# Side-chain substitutions in a minibinder against YjbR

A loop tyrosine, a few positions along the chain from a histidine and a second tyrosine, gives an aromatic character to the site examined here on the YjbR protein from Actinomycetota. The site also takes in part of a β-sheet, with both nonpolar and positively charged side chains.

Target sequence: MVTEQDVRRSALALPATTEKPSYGTPGFRVRDKLFARLRDADTLVVFVADLSEKDALIASAPDRYFTTPHYDGYASVLVRLSEVGVEDLADILLESWRVRAPARLVAEFDAS

The starting design is a helical minibinder of 73 residues: MSEREKSRELFRRLREAYRRRARGEPAPSDEELAELLLPAPAQDVEVFLSMAGFDLATTEEIMRRYEELLARQ

The predicted pose of the binder on its target:
């Protein structure tokens, strides 16, 4: 089962990433841009490129990815941590980091 | 107006405010933006501001005013 510590560990392994509370829960930023936030013990907020990608993720794995009326219209998606393994968590966080990170930083990461 | 419609309207207004500031046009103040955010879940406000384009410093200023307004409720 993925824990808050697993999220913290996986997020902070990404380049130029810092942790800062976002309204009392862990928030993760690349060069000060938010790319992930623990909304609660089972819910992670991550970012996607656009609303089409959001819809595709939810359609592909609706037990894992979801949205709420408050998030409608935003290019972010909610993740049920109970529905992901540690390896999938790392991939999810990396893809969100790619969306928010400066393009040069992403290119450096991909070349490594 | 449904919760979905209210949420889309909030984002549209936040995004427009960001764009107007970026163009140097008259735009809602930080106080007015904080007032717009009052119906939103407090824990999600930073996400919404970040998505609209506001940088960290501006987001923190708006959130400070948001928290002051929230404390009055």
């Amino acid at each position: 089962m993925v824990t808050e510590q697993d999220v913290r560990r996986s997020a902070l392994a990404l380049p130029a990433t810092t942790e800062k509370p976002s309204y009392g829960t862990p928030g993760f930023r690349v060069r000060d841009k938010l790319f992930a936030r623990l909304r609660d013990a089972d819910t992670l907020v991550v970012f996607v490129a656009d609303l089409s990608e959001k819809d595709a993720l939810i359609a592909s794995a609706p037990d894992r990815y979801f949205t709420t009326p408050h998030y409608d219209g935003y290019a972010s998606v909610l993740v049920r941590l109970s529905e992901v393994g540690v390896e999938d968590l790392a991939d999810i966080l990396l893809e969100s980091w790619r969306v928010r990170a400066p393009a040069r930083l992403v290119a450096e990461f991909d070349a490594s | 107006m449904s919760e979905r419609e209210k949420s889309r309207e909030l984002f549209r207004r936040l995004r427009e405010a960001y764009r107007r500031r970026a163009r140097g046009e008259p735009a809602p103040s930080d106080e007015e933006l904080a007032e717009l955010l009052l119906p939103a879940p407090a824990q999600d406000v930073e996400v919404f501001l970040s998505m609209a384009g506001f940088d960290l410093a501006t987001t923190e200023e708006i959130m400070r005013r948001y928290e002051e307004l929230l404390a009055r409720q």

The binder meets YjbR mainly through helices 1 and 3, with further contacts from helix 4 and the loop before helix 3. Each round makes one substitution in the best design so far and compares the two. All structures and binding effects described here come from computation rather than measurement.

## Round 1: Q43S

In comparison to the starting design, the binder carrying Q43S shows a predicted loss of affinity. Gln43, early in binder helix 3, lies against target Arg39 and makes a backbone hydrogen bond with target Arg37. The serine variant cannot be placed reliably on the target, but a plausible inference is that serine is too short to maintain the packing against Arg39.

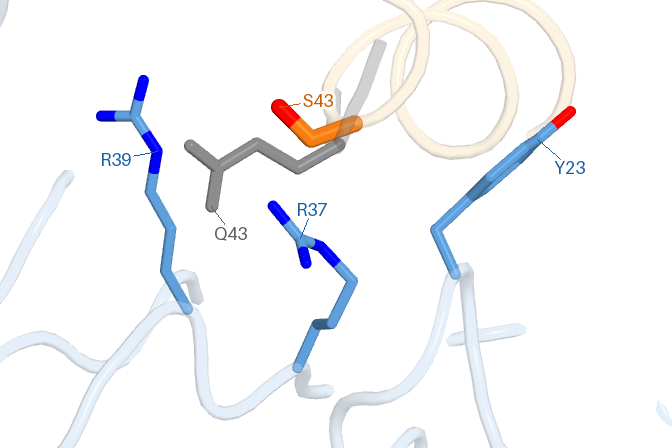
Q43S is shown with target Tyr23, Arg37 and Arg39, with the old side chain in gray, the new one in orange and the target's residues in blue. In every panel, a dashed line is a polar contact in that particular model; the text goes by what most predictions agree on, which may be fewer bonds.

## Round 2: E3D

E3D is predicted to make the binder neither tighter nor looser. Glu3, in binder helix 1, rests against target Pro69, and the shorter aspartate keeps both that contact and the negative charge. Elsewhere, binder Asp44 stops packing against target Arg39, at no evident cost.

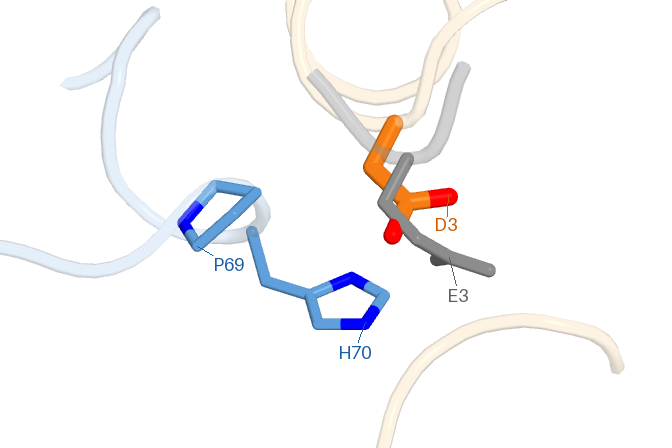
E3D is shown beside target Pro69 and His70.

## Round 3: E67Y

Against the target, the E67Y variant is predicted to perform on par with the starting design. Glutamate and tyrosine alike reach target Tyr23 from binder helix 4. Binder Glu46 gains a salt bridge with target Arg37, and binder Arg64 a backbone hydrogen bond with Tyr23, while binder Ala42 loses contact with that ring. These changes may offset one another.

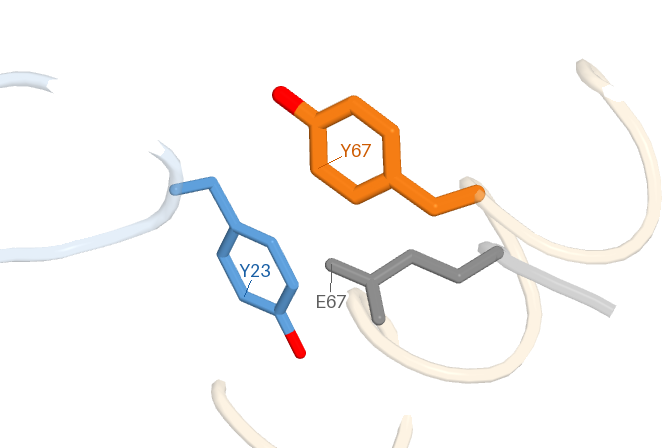
E67Y is shown with target Tyr23.

## Round 4: D44E

The binder carrying D44E shows a computed loss of affinity relative to the starting design. Asp44, in binder helix 3, forms a salt bridge with target Arg39 and a hydrogen bond with target Tyr71, and lies against both. The variant yields no trustworthy bound structure. Since glutamate keeps the charge, the likely difficulty is its extra methylene, which would displace the carboxylate from these partners.

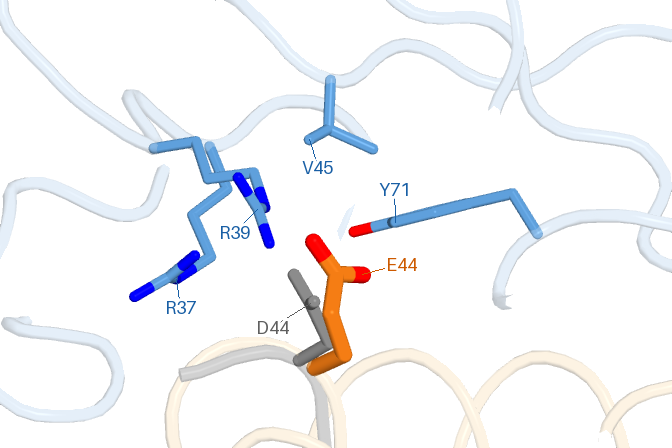
The D44E variant is laid onto the earlier design's pose, with target Arg37, Arg39, Val45 and Tyr71.

## Round 5: P41D

P41D is expected to leave binding neither tighter nor looser. Pro41, in the binder loop before helix 3, touches target His70, whereas aspartate forms a salt bridge with target Arg39. Binder Ser7 exchanges its hydrogen bonds to the backbone of target Pro69 and Asp72 for a bond to Gly73. Binder Gln43 and Val47 gain packing against target Tyr23 and Phe47, respectively, and binder Asp44 loses its packing against Arg39. The rearrangement appears to be an even trade.

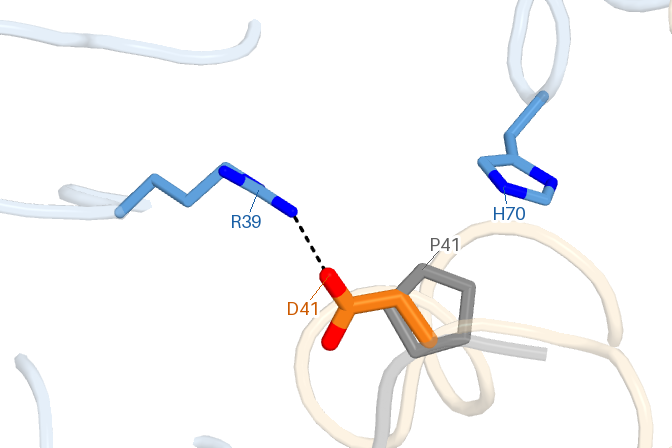
P41D is shown with target Arg39 and His70.

## Round 6: R4V

The R4V variant is modelled as binding on par with the starting design, which is still the best design so far. Arg4, in binder helix 1, lies against target Asp72 and forms a salt bridge with it. Valine keeps only the packing, which suggests that this ion pair brings little net benefit.

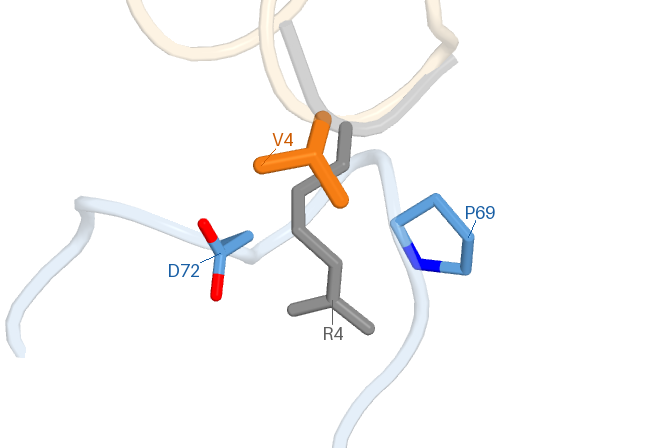
R4V is shown with target Pro69 and Asp72.

## Round 7: R4A

In comparison to the starting design, the binder carrying R4A shows a predicted gain in affinity, and the substitution is carried forward. Like valine, alanine gives up the salt bridge while still touching target Asp72, so the contacts do not explain the difference between them. Alanine is smaller and favors a helix more than β-branched valine does, and either property might help helix 1 settle against the target.

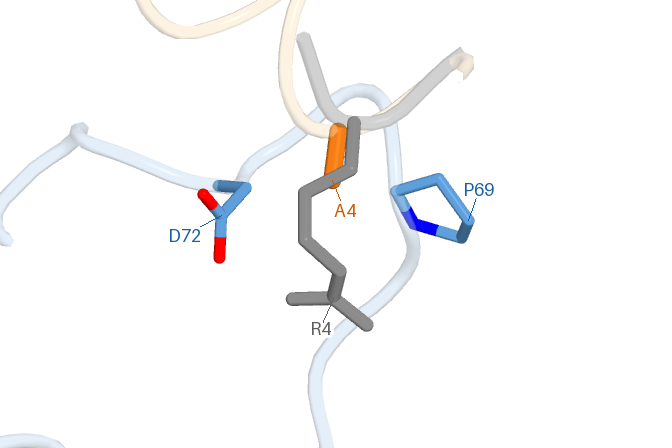
R4A is shown with target Pro69 and Asp72.

## Round 8: A42D

A42D is predicted to make the binder much looser than the best design so far, now the R4A variant. Ala42, at the start of binder helix 3, sits against target Tyr23. No dependable placement emerges for the variant. Presumably a larger, charged group is poorly accommodated where a methyl group meets an aromatic ring.

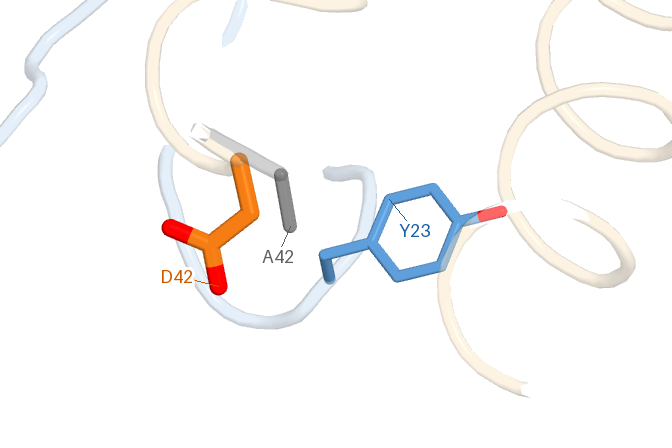
A42D is shown beside target Tyr23.

## Round 9: D44E in the R4A background

Against the target, this D44E variant is computed to perform far worse than the best design so far. Here too binder Asp44 pairs with target Arg39 and hydrogen-bonds to target Tyr71, and glutamate again leaves the binding mode uncertain. A predicted loss in both backgrounds supports the inference that the length of this acidic side chain matters.

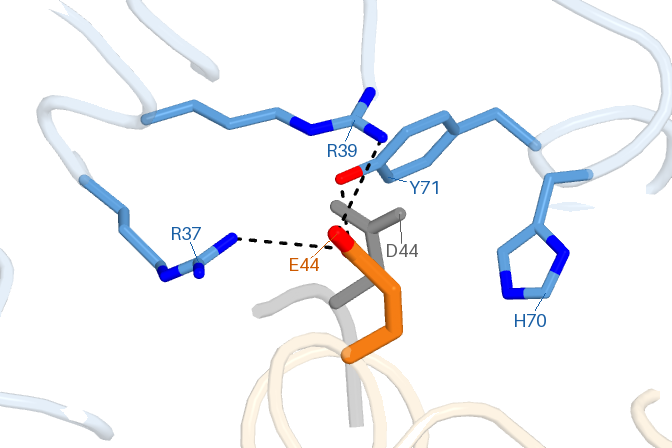
D44E is shown with target Arg37, Arg39, His70 and Tyr71.

## Round 10: R8K

The binder carrying R8K shows a predicted loss of affinity. In the best design so far, Arg8 of helix 1 contacts target Asp72 and forms a salt bridge with it. Lysine touches target Asp72 and Gly73 but makes no such bridge, and binder Val47 loses contact with target Arg37. The broad guanidinium group of arginine probably reaches the carboxylate more readily than the amine of lysine does.

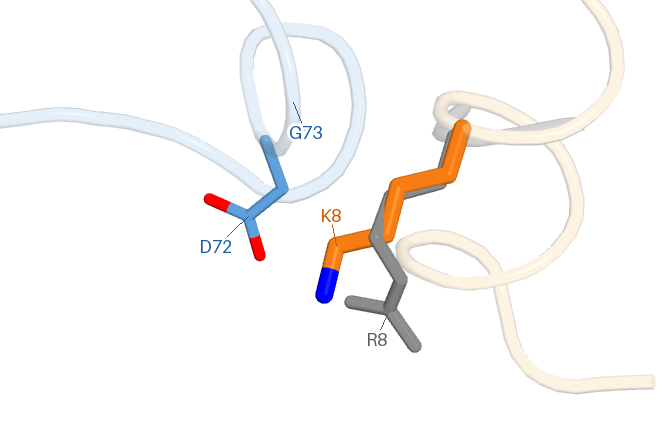
R8K is shown with target Asp72 and Gly73.

## Round 11: F48G

F48G is expected to loosen binding relative to the best design so far. Phe48, in binder helix 3, nestles among target His70, Tyr71 and Tyr74, whereas glycine only grazes Tyr74. Binder Val47 gains contact with Tyr74 but leaves target Arg37, binder Glu46 leaves target Leu34, and binder Ser7 loses its hydrogen bond to the backbone of target Asp72. Lost aromatic packing is the likely cause, and glycine may also destabilize the helix.

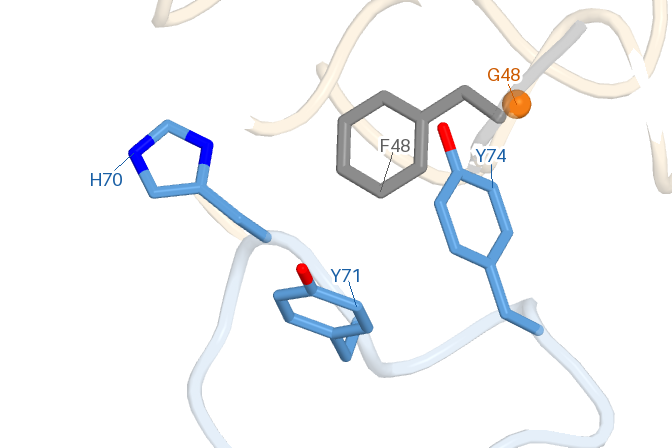
F48G is shown with target His70, Tyr71 and Tyr74.

## Round 12: L10V

The L10V variant is predicted to perform on par with the best design so far. Leu10, in binder helix 1, makes only glancing contact with target Tyr74, as does valine. At the margin of the interface, a shorter nonpolar side chain seems to matter little.

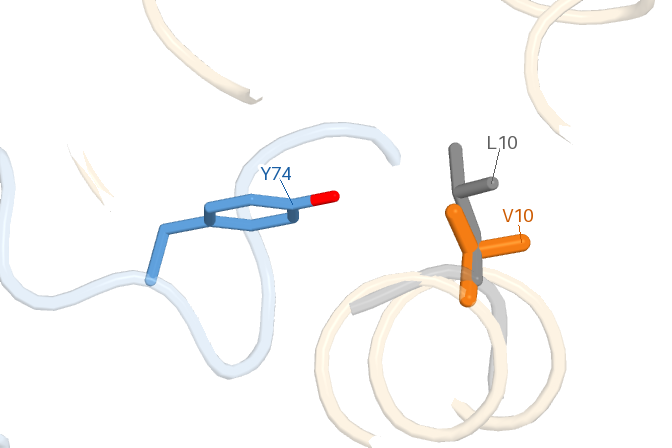
L10V is shown near target Tyr74.

## Round 13: F48L

In comparison to the best design so far, the binder carrying F48L shows a modelled loss of affinity. Leucine retains the contact with target Tyr74 but not those with His70 and Tyr71. Binder Arg8 and Val47 also stop packing against target Asp72 and Arg37, respectively. Taken with F48G, this suggests that hydrophobicity alone is insufficient, and that a broad, flat ring spans the aromatic cluster better.

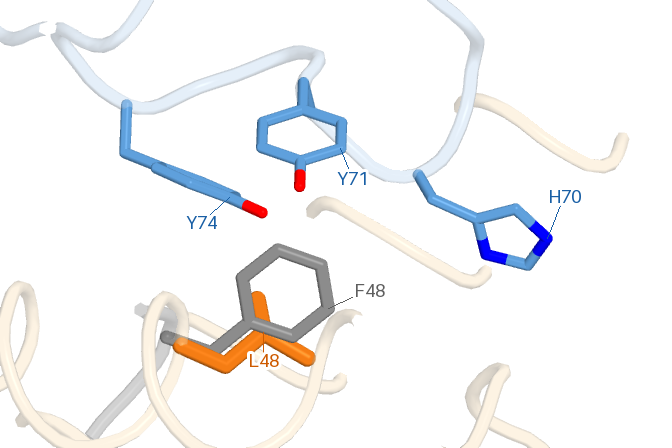
F48L is shown with target His70, Tyr71 and Tyr74.

## Round 14: P41Q

P41Q is computed to make the binder neither tighter nor looser. Glutamine trades the proline's contact with target His70 for a hydrogen bond to target Arg39, and binder Phe48 also loses touch with His70. As with aspartate here, a new polar bond seems only to compensate for the packing given up.

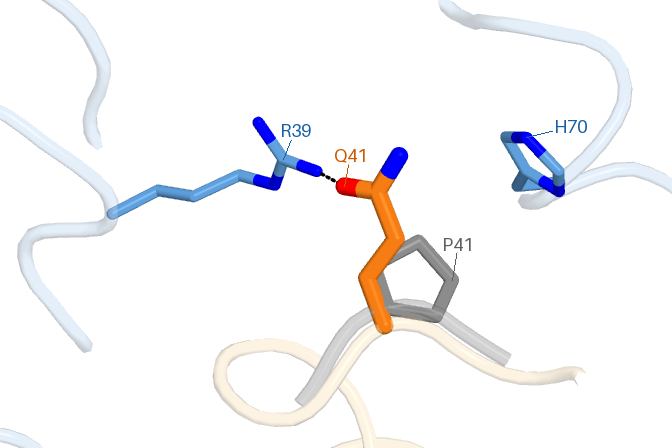
P41Q is shown with target Arg39 and His70.

## Round 15: M51Q

Against the target, the M51Q variant is predicted to perform far better than the best design so far, and M51Q is carried forward alongside R4A. Met51, in binder helix 3, lies against target Phe47, Tyr74 and Ala75. Glutamine touches the same residues, so the contacts do not account for the gain. One possibility is that its amide suits a partly exposed position while its similar length preserves the packing.

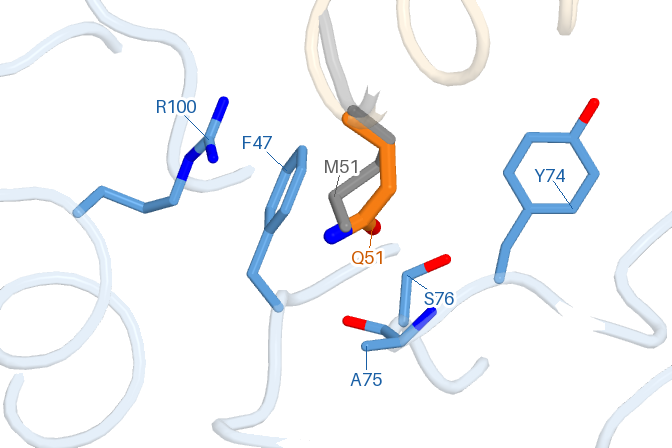
M51Q is shown with target Phe47, Tyr74, Ala75, Ser76 and Arg100.

## Round 16: S7L

The binder carrying S7L shows a large predicted loss of affinity relative to the new best design. Ser7, in binder helix 1, hydrogen-bonds to the backbone of target Pro69, His70 and Asp72 and fits closely against the latter two. The leucine variant has no reliably modelled complex. Leucine lacks a hydroxyl, and its bulk probably prevents so close an approach to the target backbone.

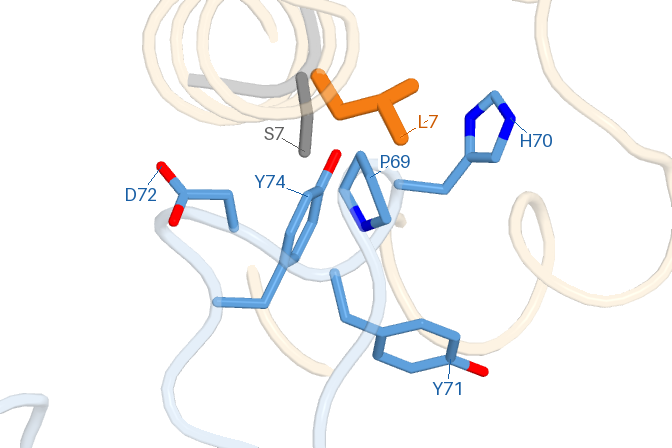
The S7L variant is laid onto the earlier design's pose, with target Pro69, His70, Tyr71, Asp72 and Tyr74.

## Round 17: Q51V

Q51V is expected to make the binder looser than the best design so far. Valine still meets target Phe47 and Tyr74 but no longer reaches Ala75. Its short, branched side chain may suit both the surface and the helix less well. Reach cannot be the whole explanation for glutamine's advantage, however, since methionine also contacts Ala75.

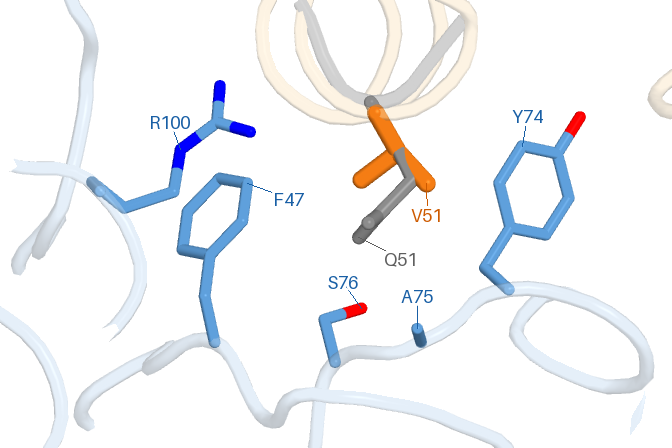
Q51V is shown with target Phe47, Tyr74, Ala75, Ser76 and Arg100.

## Round 18: F11R

The F11R variant is computed to perform far worse than the best design so far. Phe11, in binder helix 1, rests against target Tyr74. Arginine touches both Tyr74 and target Gly73 and hydrogen-bonds to the Gly73 backbone, but binder Ser7 and Arg8 no longer pack against target Asp72, and the Arg8 salt bridge disappears. The new bond apparently cannot repay the loss of ring-to-ring packing and the disturbance along helix 1.

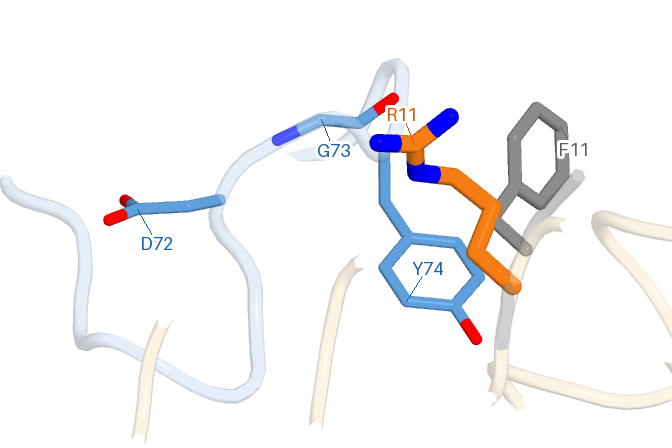
F11R is shown with target Asp72, Gly73 and Tyr74.

## Round 19: S7R

In comparison to the best design so far, the binder carrying S7R shows a large predicted loss of affinity. Whereas binder Ser7 bonds to the backbone of target Pro69, His70 and Asp72, the arginine variant cannot be positioned with any certainty. Arginine can donate hydrogen bonds yet fares poorly, as leucine does, which points to size as their shared problem.

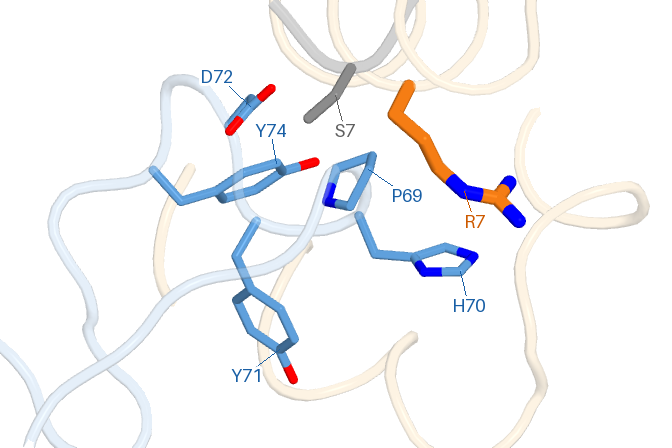
S7R is shown with target Pro69, His70, Tyr71, Asp72 and Tyr74.

## The design carrying R4A and M51Q

The best design overall combines R4A and M51Q. It is predicted to bind far better than the starting design, and its interface is modelled with confidence.

Its sequence is: MSEAEKSRELFRRLREAYRRRARGEPAPSDEELAELLLPAPAQDVEVFLSQAGFDLATTEEIMRRYEELLARQ

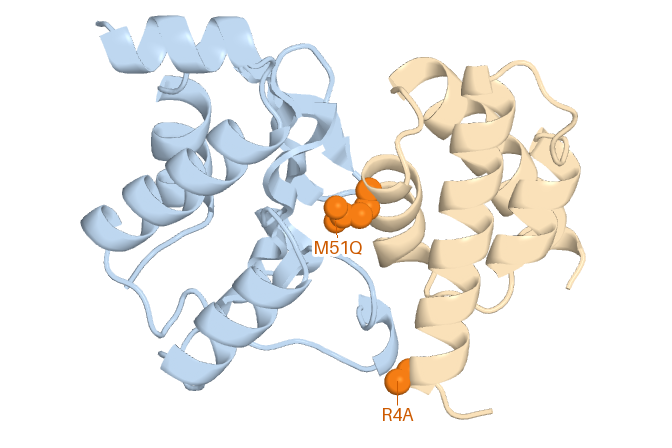
The whole final complex is shown with the target in pale blue, the binder in pale orange and the side chains changed by R4A and M51Q as orange spheres.

## What YjbR asks of a binder

The predictions favor a binder that grips the target segment from Pro69 to Ala75 with two helices. On helix 1, they favor a small serine at position 7 to bond with the target backbone, arginine at 8 to pair with target Asp72, and phenylalanine at 11 against target Tyr74. Alanine is preferred at position 4, even at the expense of a salt bridge.

On helix 3, they favor alanine at position 42 against target Tyr23, glutamine at 43 alongside target Arg39, and the short carboxylate of aspartate at 44 to engage target Arg39 and Tyr71. Position 48 does best with a phenylalanine spanning the target's aromatic cluster, and position 51 with a glutamine lying across target Phe47, Tyr74 and Ala75. Binder Glu46, Val47, Ser50 and Leu56 also make contacts, but their preferences are untested. Binder positions 3, 10, 41 and 67 tolerate the substitutions tried without benefiting from them.

The predictions weigh most heavily against bulk at binder position 7, a charged replacement at 11 or 42, and a longer acid at 44. They also disfavor serine at 43, a smaller nonaromatic residue at 48, valine at 51 and lysine at 8. At this site, they favor side chains of fitting size and shape over those that merely preserve a charge or add a polar bond.